The target is a SWIM-type domain-containing protein from Haloarculaceae.

Target sequence: MAATADAGDVDLAALAQLDDRDVKALTEPMDIYADDPATRDEQVAVYNHGTRYVIDLVAETCTCPDMLHRRPDGGCKHCRRIQFLRGEREIPAGVDPDALDETLREHIDDGGDR

Starting binder sequence: SEKERFKREFYPQIEEFKKILIERVEKNGLDKEFYLGEYIAIAEVIEESGMKDDNKMRLLTAMFKGLMRQVEEAIEALQ

Predicted complex (target, then binder):
């Protein structure tokens, strides 16, 4: 039986808090644009699987069907991507950086601009 | 059943990753009980989640690759 002590770089408590939307927010390709024609000053466009959604950064809303019909606690996967990008939602220590969507990984490396 | 489906699809992957980890750790004289304990804890947390099977597999793969990266760094540090 393996030891259950806090082990190196893995954060088991943060891992246990993840759900389906978190995994999708961490790994699915999403491109985010602040200058998209469909957005106003406090909004960004998120492109996911070829579809454009609009996120209001102040209201913390998204135009996707998940937010429209389910309104999940903690937000849809698109809102959660924003939360990860802003450091408002914790990426569990021990996740392979290469498993993160390229846009999320690159943004964190660049120090973030939104 | 869900349990039988889980055994057919997820458990073999858990065992395959475990075998890879143990072989690499033992070959290089690293602490097998430490790294295996890490892996088992990760796999148990993911298994017990309410996630769909494909997301469990995706997350298990991500965490396994992260653990293997730590193993490779430990091997390099011993050289």

All structures and outcomes described here are computed predictions, and none has been measured in an experiment.

## Candidate 1: Lys65Arg

What does Lys65Arg do in the binder's third helix? It leaves predicted binding about the same, so the starting design remains the incumbent. Lysine rests against target Asp96, and arginine keeps that contact while adding a salt bridge to it. Binder Phe34 also picks up target Gly8. The new charge pair may earn little because both partners must shed water to form it.

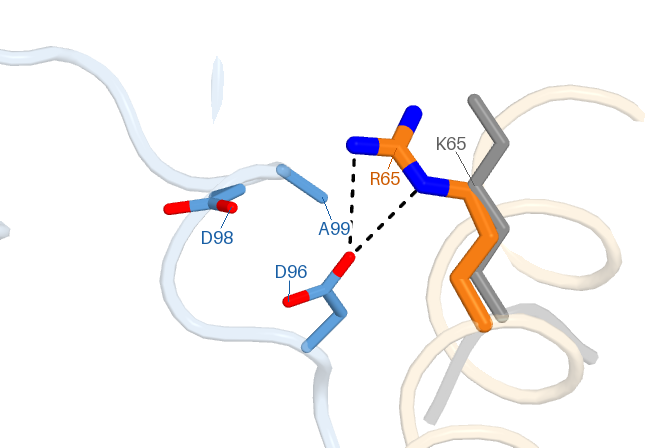
Lys65Arg beside target Asp96, Asp98 and Ala99, with the old side chain in gray, the new one in orange and target residues in blue. Throughout, dashed lines are the polar contacts of just the one model drawn; the description keeps to bonds found in a majority of the models.

## Candidate 2: Lys52Arg

How does Lys52Arg fare in the loop between the binder's second and third helices? The candidate roughly ties in silico and is set aside. Either residue hydrogen-bonds to target Asp20 through its backbone, an interaction that needs no particular side chain. Arginine also lies near the like charge of target Lys24, with no evident net cost.

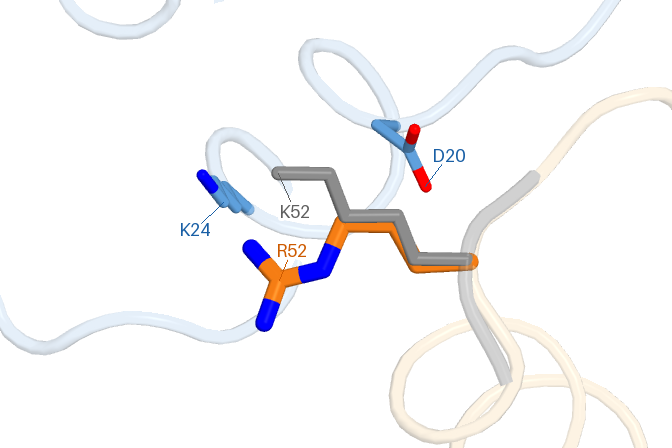
Lys52Arg with target Asp20 and Lys24.

## Candidate 3: Lys65Gly

What happens when Lys65Gly removes a side chain from helix 3? The result is a better predicted binder and becomes the incumbent. Glycine only grazes target Asp96, where lysine made full contact, while binder Met63 gains target Val10. Since arginine brought no benefit either, a long side chain here may hinder the helix from settling against the target.

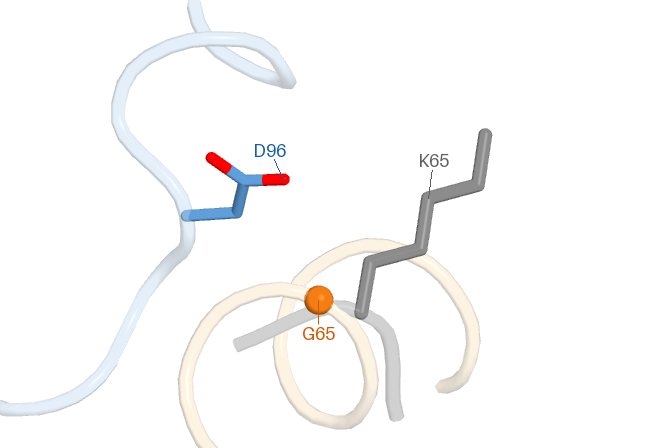
Lys65Gly with target Asp96.

## Candidate 4: Met51Leu

Does Met51Leu in the binder's loop make a difference? It performs much like the incumbent in silico and is not kept. Leucine covers target Asp19, Asp20 and Val23 just as methionine does, although binder Leu59 loses touch with Val23. These similarly sized nonpolar residues seem interchangeable here.

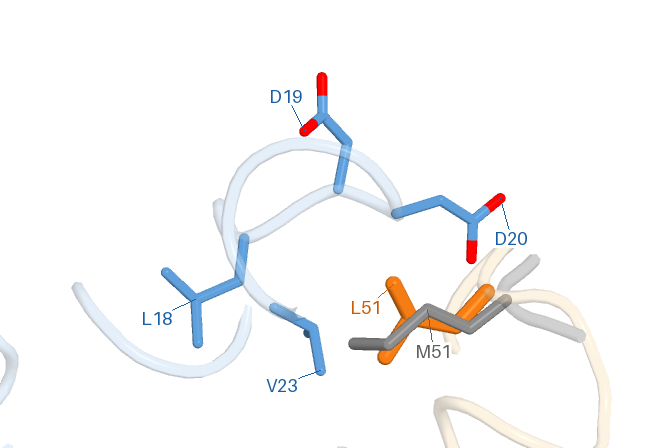
Met51Leu with target Leu18, Asp19, Asp20 and Val23.

## Candidate 5: Gly66His

What comes of adding a ring to helix 3 with Gly66His? This is a far poorer predicted binder, so glycine stays. Glycine skims target Gly94, Val95 and Asp96, whereas histidine presses on Gly94 and Asp96. Binder Gln70 gains a hydrogen bond to target Asp9, and binder Arg69 loses target Pro97. The ring probably crowds a spot where the helix passes close to the target's loop.

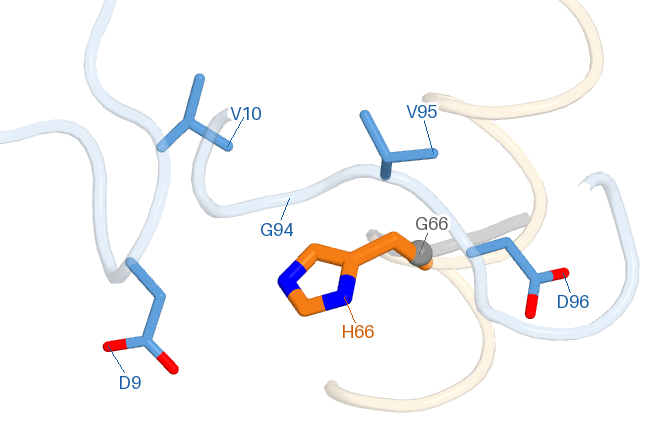
Gly66His with target Asp9, Val10, Gly94, Val95 and Asp96.

## Candidate 6: Ile46Trp

How does the binder respond to Ile46Trp in helix 2? It underperforms badly in silico, and the substitution is dropped. Isoleucine lightly brushes target Leu15, but tryptophan finds no lasting contact with the target. So small a contact hardly explains so large a loss. The bulky ring may instead disturb the packing of the binder's own helices.

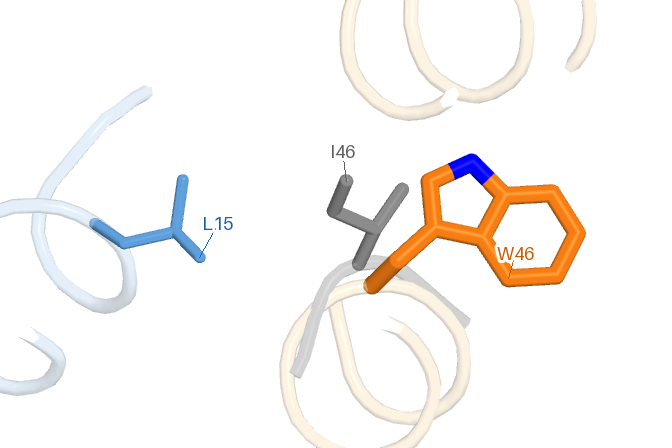
Ile46Trp with target Leu15.

## Candidate 7: Val45Thr

What if Val45Thr puts a hydroxyl group on helix 2? Predicted binding is essentially unchanged, and the incumbent stands. Valine meets target Leu12, Leu15 and Ala16, while threonine retains Leu15 and Ala16. Their shared branched shape may be what makes the added polarity tolerable on this nonpolar patch.

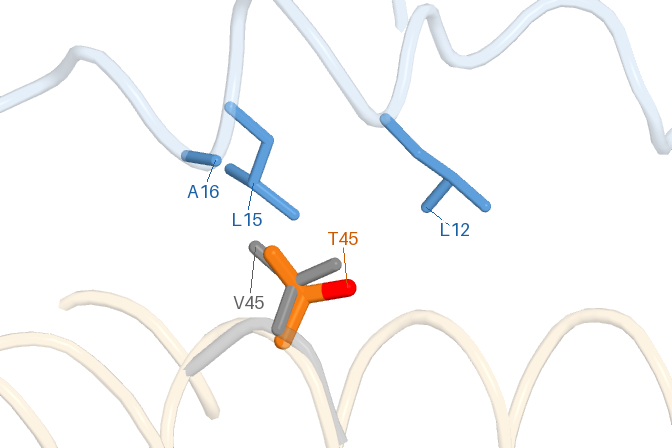
Val45Thr with target Leu12, Leu15 and Ala16.

## Candidate 8: Met63Thr

Where does Met63Thr, a shortening on helix 3, leave the design? It comes out about level in silico, and methionine is retained. Methionine spans target Val10, Leu15, Gly94 and Val95, but threonine reaches only Leu15. Binder Ile42 also loses its contact with that leucine. The contacts do not explain why these losses cost so little.

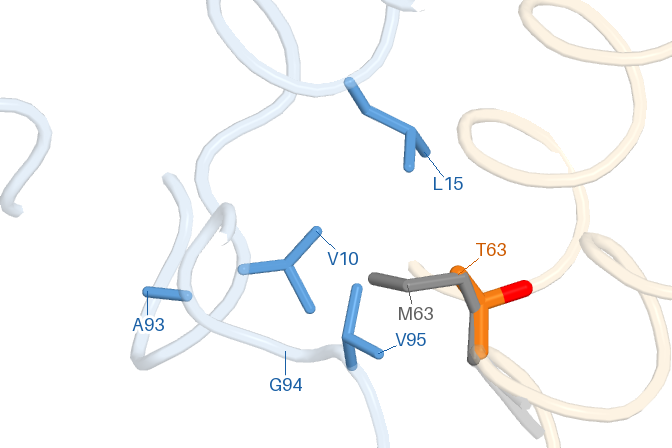
Met63Thr with target Val10, Leu15, Gly94 and Val95.

## Candidate 9: Val45Leu + Ala62Asp + Arg69Tyr

What is the joint effect of Val45Leu + Ala62Asp + Arg69Tyr across helices 2 and 3? The combination is a much poorer predicted binder and is discarded. In the incumbent, Val45 sits on target Leu12, Leu15 and Ala16, Ala62 shares a backbone hydrogen bond with target Asp96, and Arg69 touches target Pro97.

The candidate cannot be placed reliably on the target, so its contacts are unknown. Repulsion between the new Asp62 and target Asp96 is plausible, but no substitution can be blamed individually.

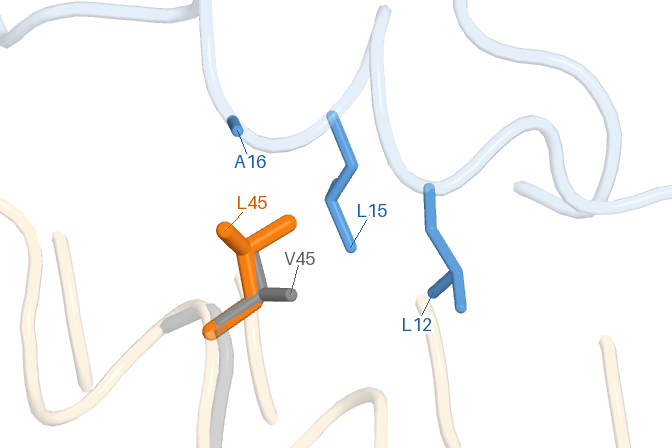
Val45Leu with target Leu12, Leu15 and Ala16, shown with the candidate overlaid on the incumbent's pose.

## Candidate 10: Met51Lys

How does a positive charge in the loop, from Met51Lys, play out? The candidate underperforms by a wide margin in silico and is not adopted. Methionine lies against target Asp19, Asp20 and Val23, whereas lysine yields no trustworthy model of the complex. The aspartates might seem to invite lysine, but leucine's earlier tie suggests that nonpolar packing is what counts here.

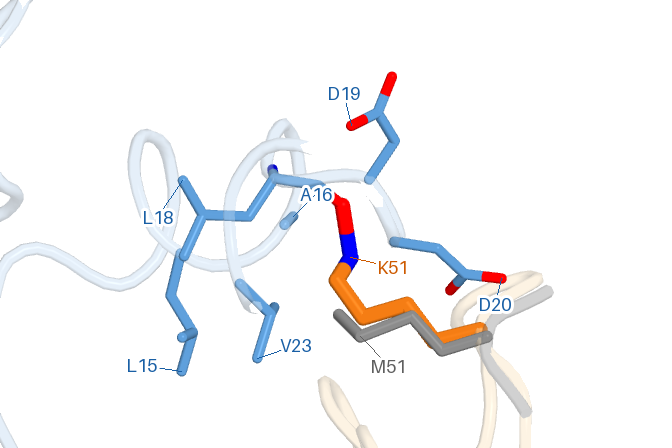
Met51Lys with target Leu18, Asp19, Asp20 and Val23.

## Candidate 11: Gln70His

Does Gln70His, farther along helix 3, shift the prediction? It makes neither a better nor a poorer predicted binder, so glutamine stays. Glutamine makes only glancing contact with target Ala7 and Gly8, and histidine does likewise with target Asp6. Trading one marginal contact for another apparently matters little.

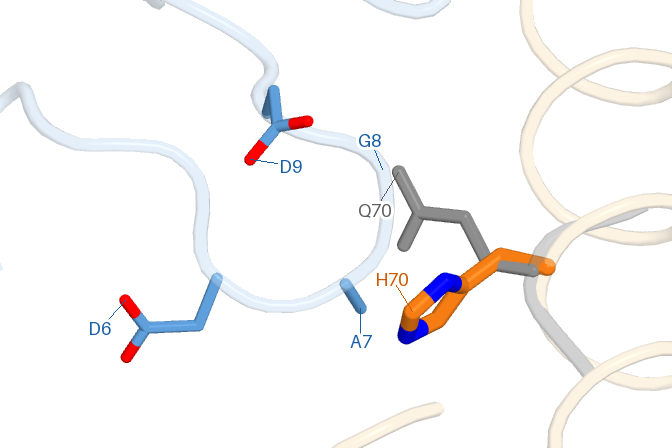
Gln70His with target Asp6, Ala7, Gly8 and Asp9.

## Candidate 12: Leu59Met

What follows from Leu59Met, which gives this helix 3 position an unbranched side chain? The candidate outperforms the incumbent in silico and replaces it. Leucine contacts target Leu15, Leu18 and Val23. Methionine keeps Leu18 and Val23, while binder Ile46 now meets Leu15.

Elsewhere, binder Ile42, Met51 and Met63 lose target Leu15, Asp20 and Val10, respectively. The contacts alone do not account for the gain, though flexible methionine may let the nonpolar surfaces fit with less strain.

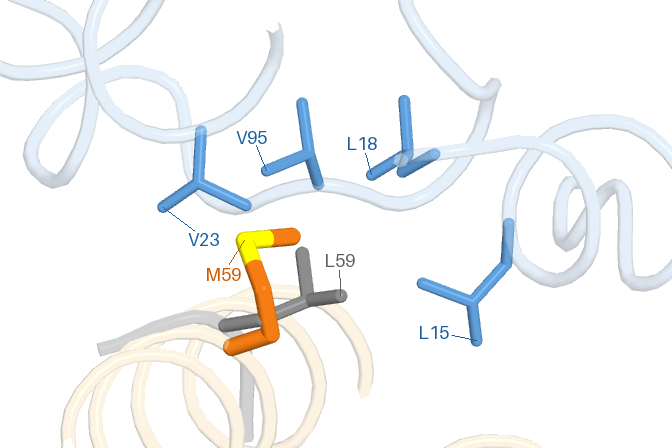
Leu59Met with target Leu15, Leu18, Val23 and Val95.

## Candidate 13: Met59Phe

And what of Met59Phe at the same position? A far poorer predicted binder results, and methionine is kept. Phenylalanine adds target Leu15, Leu26 and Val95 to methionine's Leu18 and Val23. Binder Met51 trades target Asp19 for Leu18, and binder Arg58 gains a hydrogen bond to target Thr27. Despite its wider reach, the rigid ring may be too bulky for a site that accepts leucine and favors methionine.

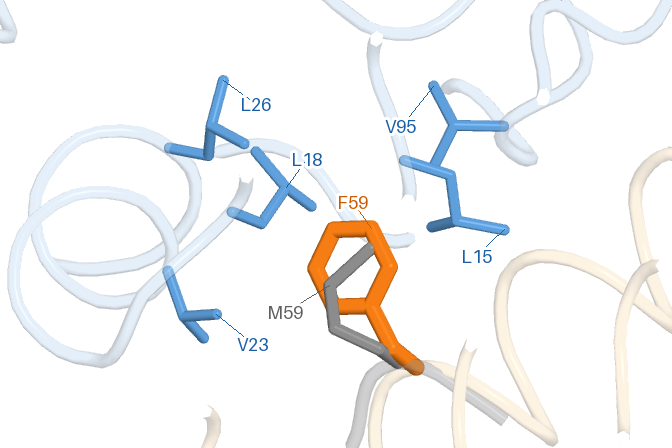
Met59Phe with target Leu15, Leu18, Val23, Leu26 and Val95.

## Candidate 14: Phe34Tyr + Met51Leu + Arg58Lys

How does Phe34Tyr + Met51Leu + Arg58Lys compare with the incumbent? It is a better predicted binder, and all three substitutions carry forward. On helix 2, Phe34 rests on target Ala7, whereas Tyr34 just brushes target Asp9. In the loop, Leu51 keeps target Asp19 and Val23 and restores contact with Asp20. On helix 3, Arg58 lies against target Thr27, while Lys58 meets Val23 instead.

Met51Leu alone was neutral in an earlier incumbent, and the others are untested singly, so the credit belongs to the set.

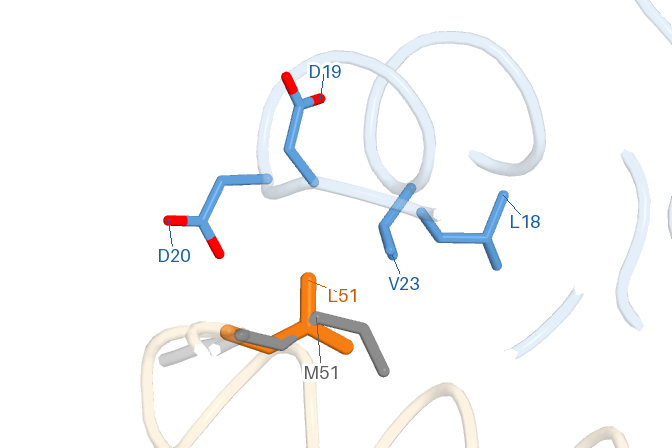
Met51Leu, one of this candidate's substitutions, with target Leu18, Asp19, Asp20 and Val23.

## Candidate 15: Ala62Leu

What does a larger nonpolar side chain, from Ala62Leu, do on helix 3? In silico it underperforms severely, so alanine stays. Leucine preserves the backbone hydrogen bond with target Asp96 and adds packing against target Val95, Asp96 and Ala99. With the two backbones so close, the extra bulk probably introduces strain.

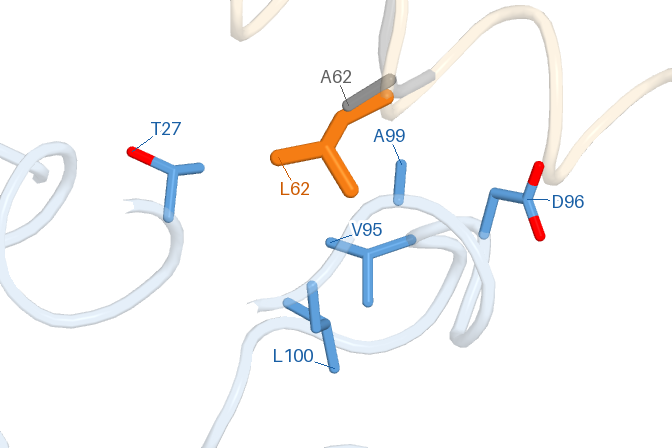
Ala62Leu with target Thr27, Val95, Asp96, Ala99 and Leu100.

## Candidate 16: Glu73Ala

Does removing a negative charge from helix 3 with Glu73Ala matter? Predicted binding holds about steady, and the incumbent remains. Neither residue makes persistent contact with the target, which fits a position outside the interface.

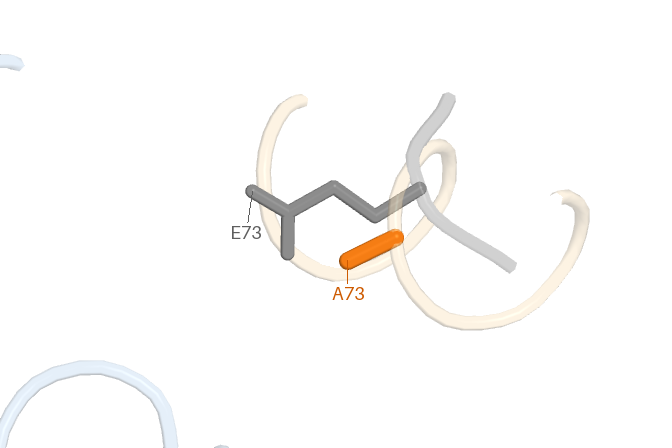
Glu73Ala, with no target residue near enough to be drawn.

## The resulting design

The best design overall is candidate 14, a far better predicted binder than the start, with a confidently modelled interface. It carries Phe34Tyr + Met51Leu + Arg58Lys + Leu59Met + Lys65Gly.

Final binder sequence: SEKERFKREFYPQIEEFKKILIERVEKNGLDKEYYLGEYIAIAEVIEESGLKDDNKMKMLTAMFGGLMRQVEEAIEALQ

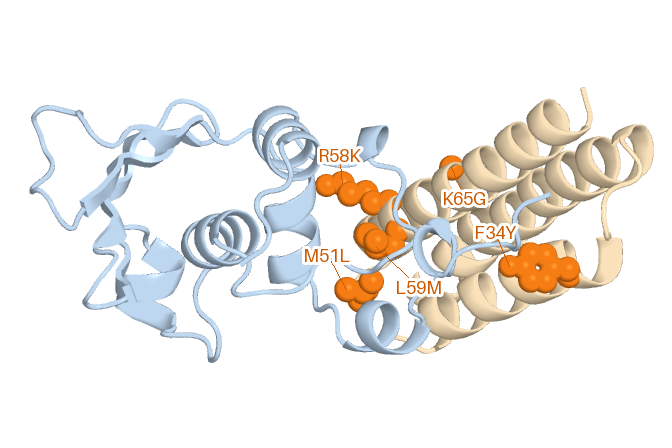
The whole final complex, with the target in pale blue, the binder in pale orange and side chains that differ from the start as orange spheres.

## What the predictions favor

The predictions favor moderately sized nonpolar side chains over target Val10, Leu12, Leu15, Leu18 and Val23. Binder Ala41, Ile42, Val45, Ile46, Leu51, Met59 and Met63 cover this surface. Methionine is the best residue tried at 59, leucine or methionine suits 51, and threonine is tolerated at 45 or 63.

Polar contacts flank this patch. Binder Asn55 and the backbone of Lys52 hydrogen-bond to target Asp20, and binder Gln70 to the backbone of target Gly8. Binder Ala62 pairs backbone to backbone with target Asp96, while binder Arg69 forms salt bridges with Asp96 and Asp98.

Where helix 3 passes target Gly94 to Asp96, small binder residues fare best: alanine at 62 and glycine at 65 and 66. The predictions argue against lysine at 51, leucine at 62 and bulky rings at 46, 59 or 66, even when the larger side chain touches more of the target.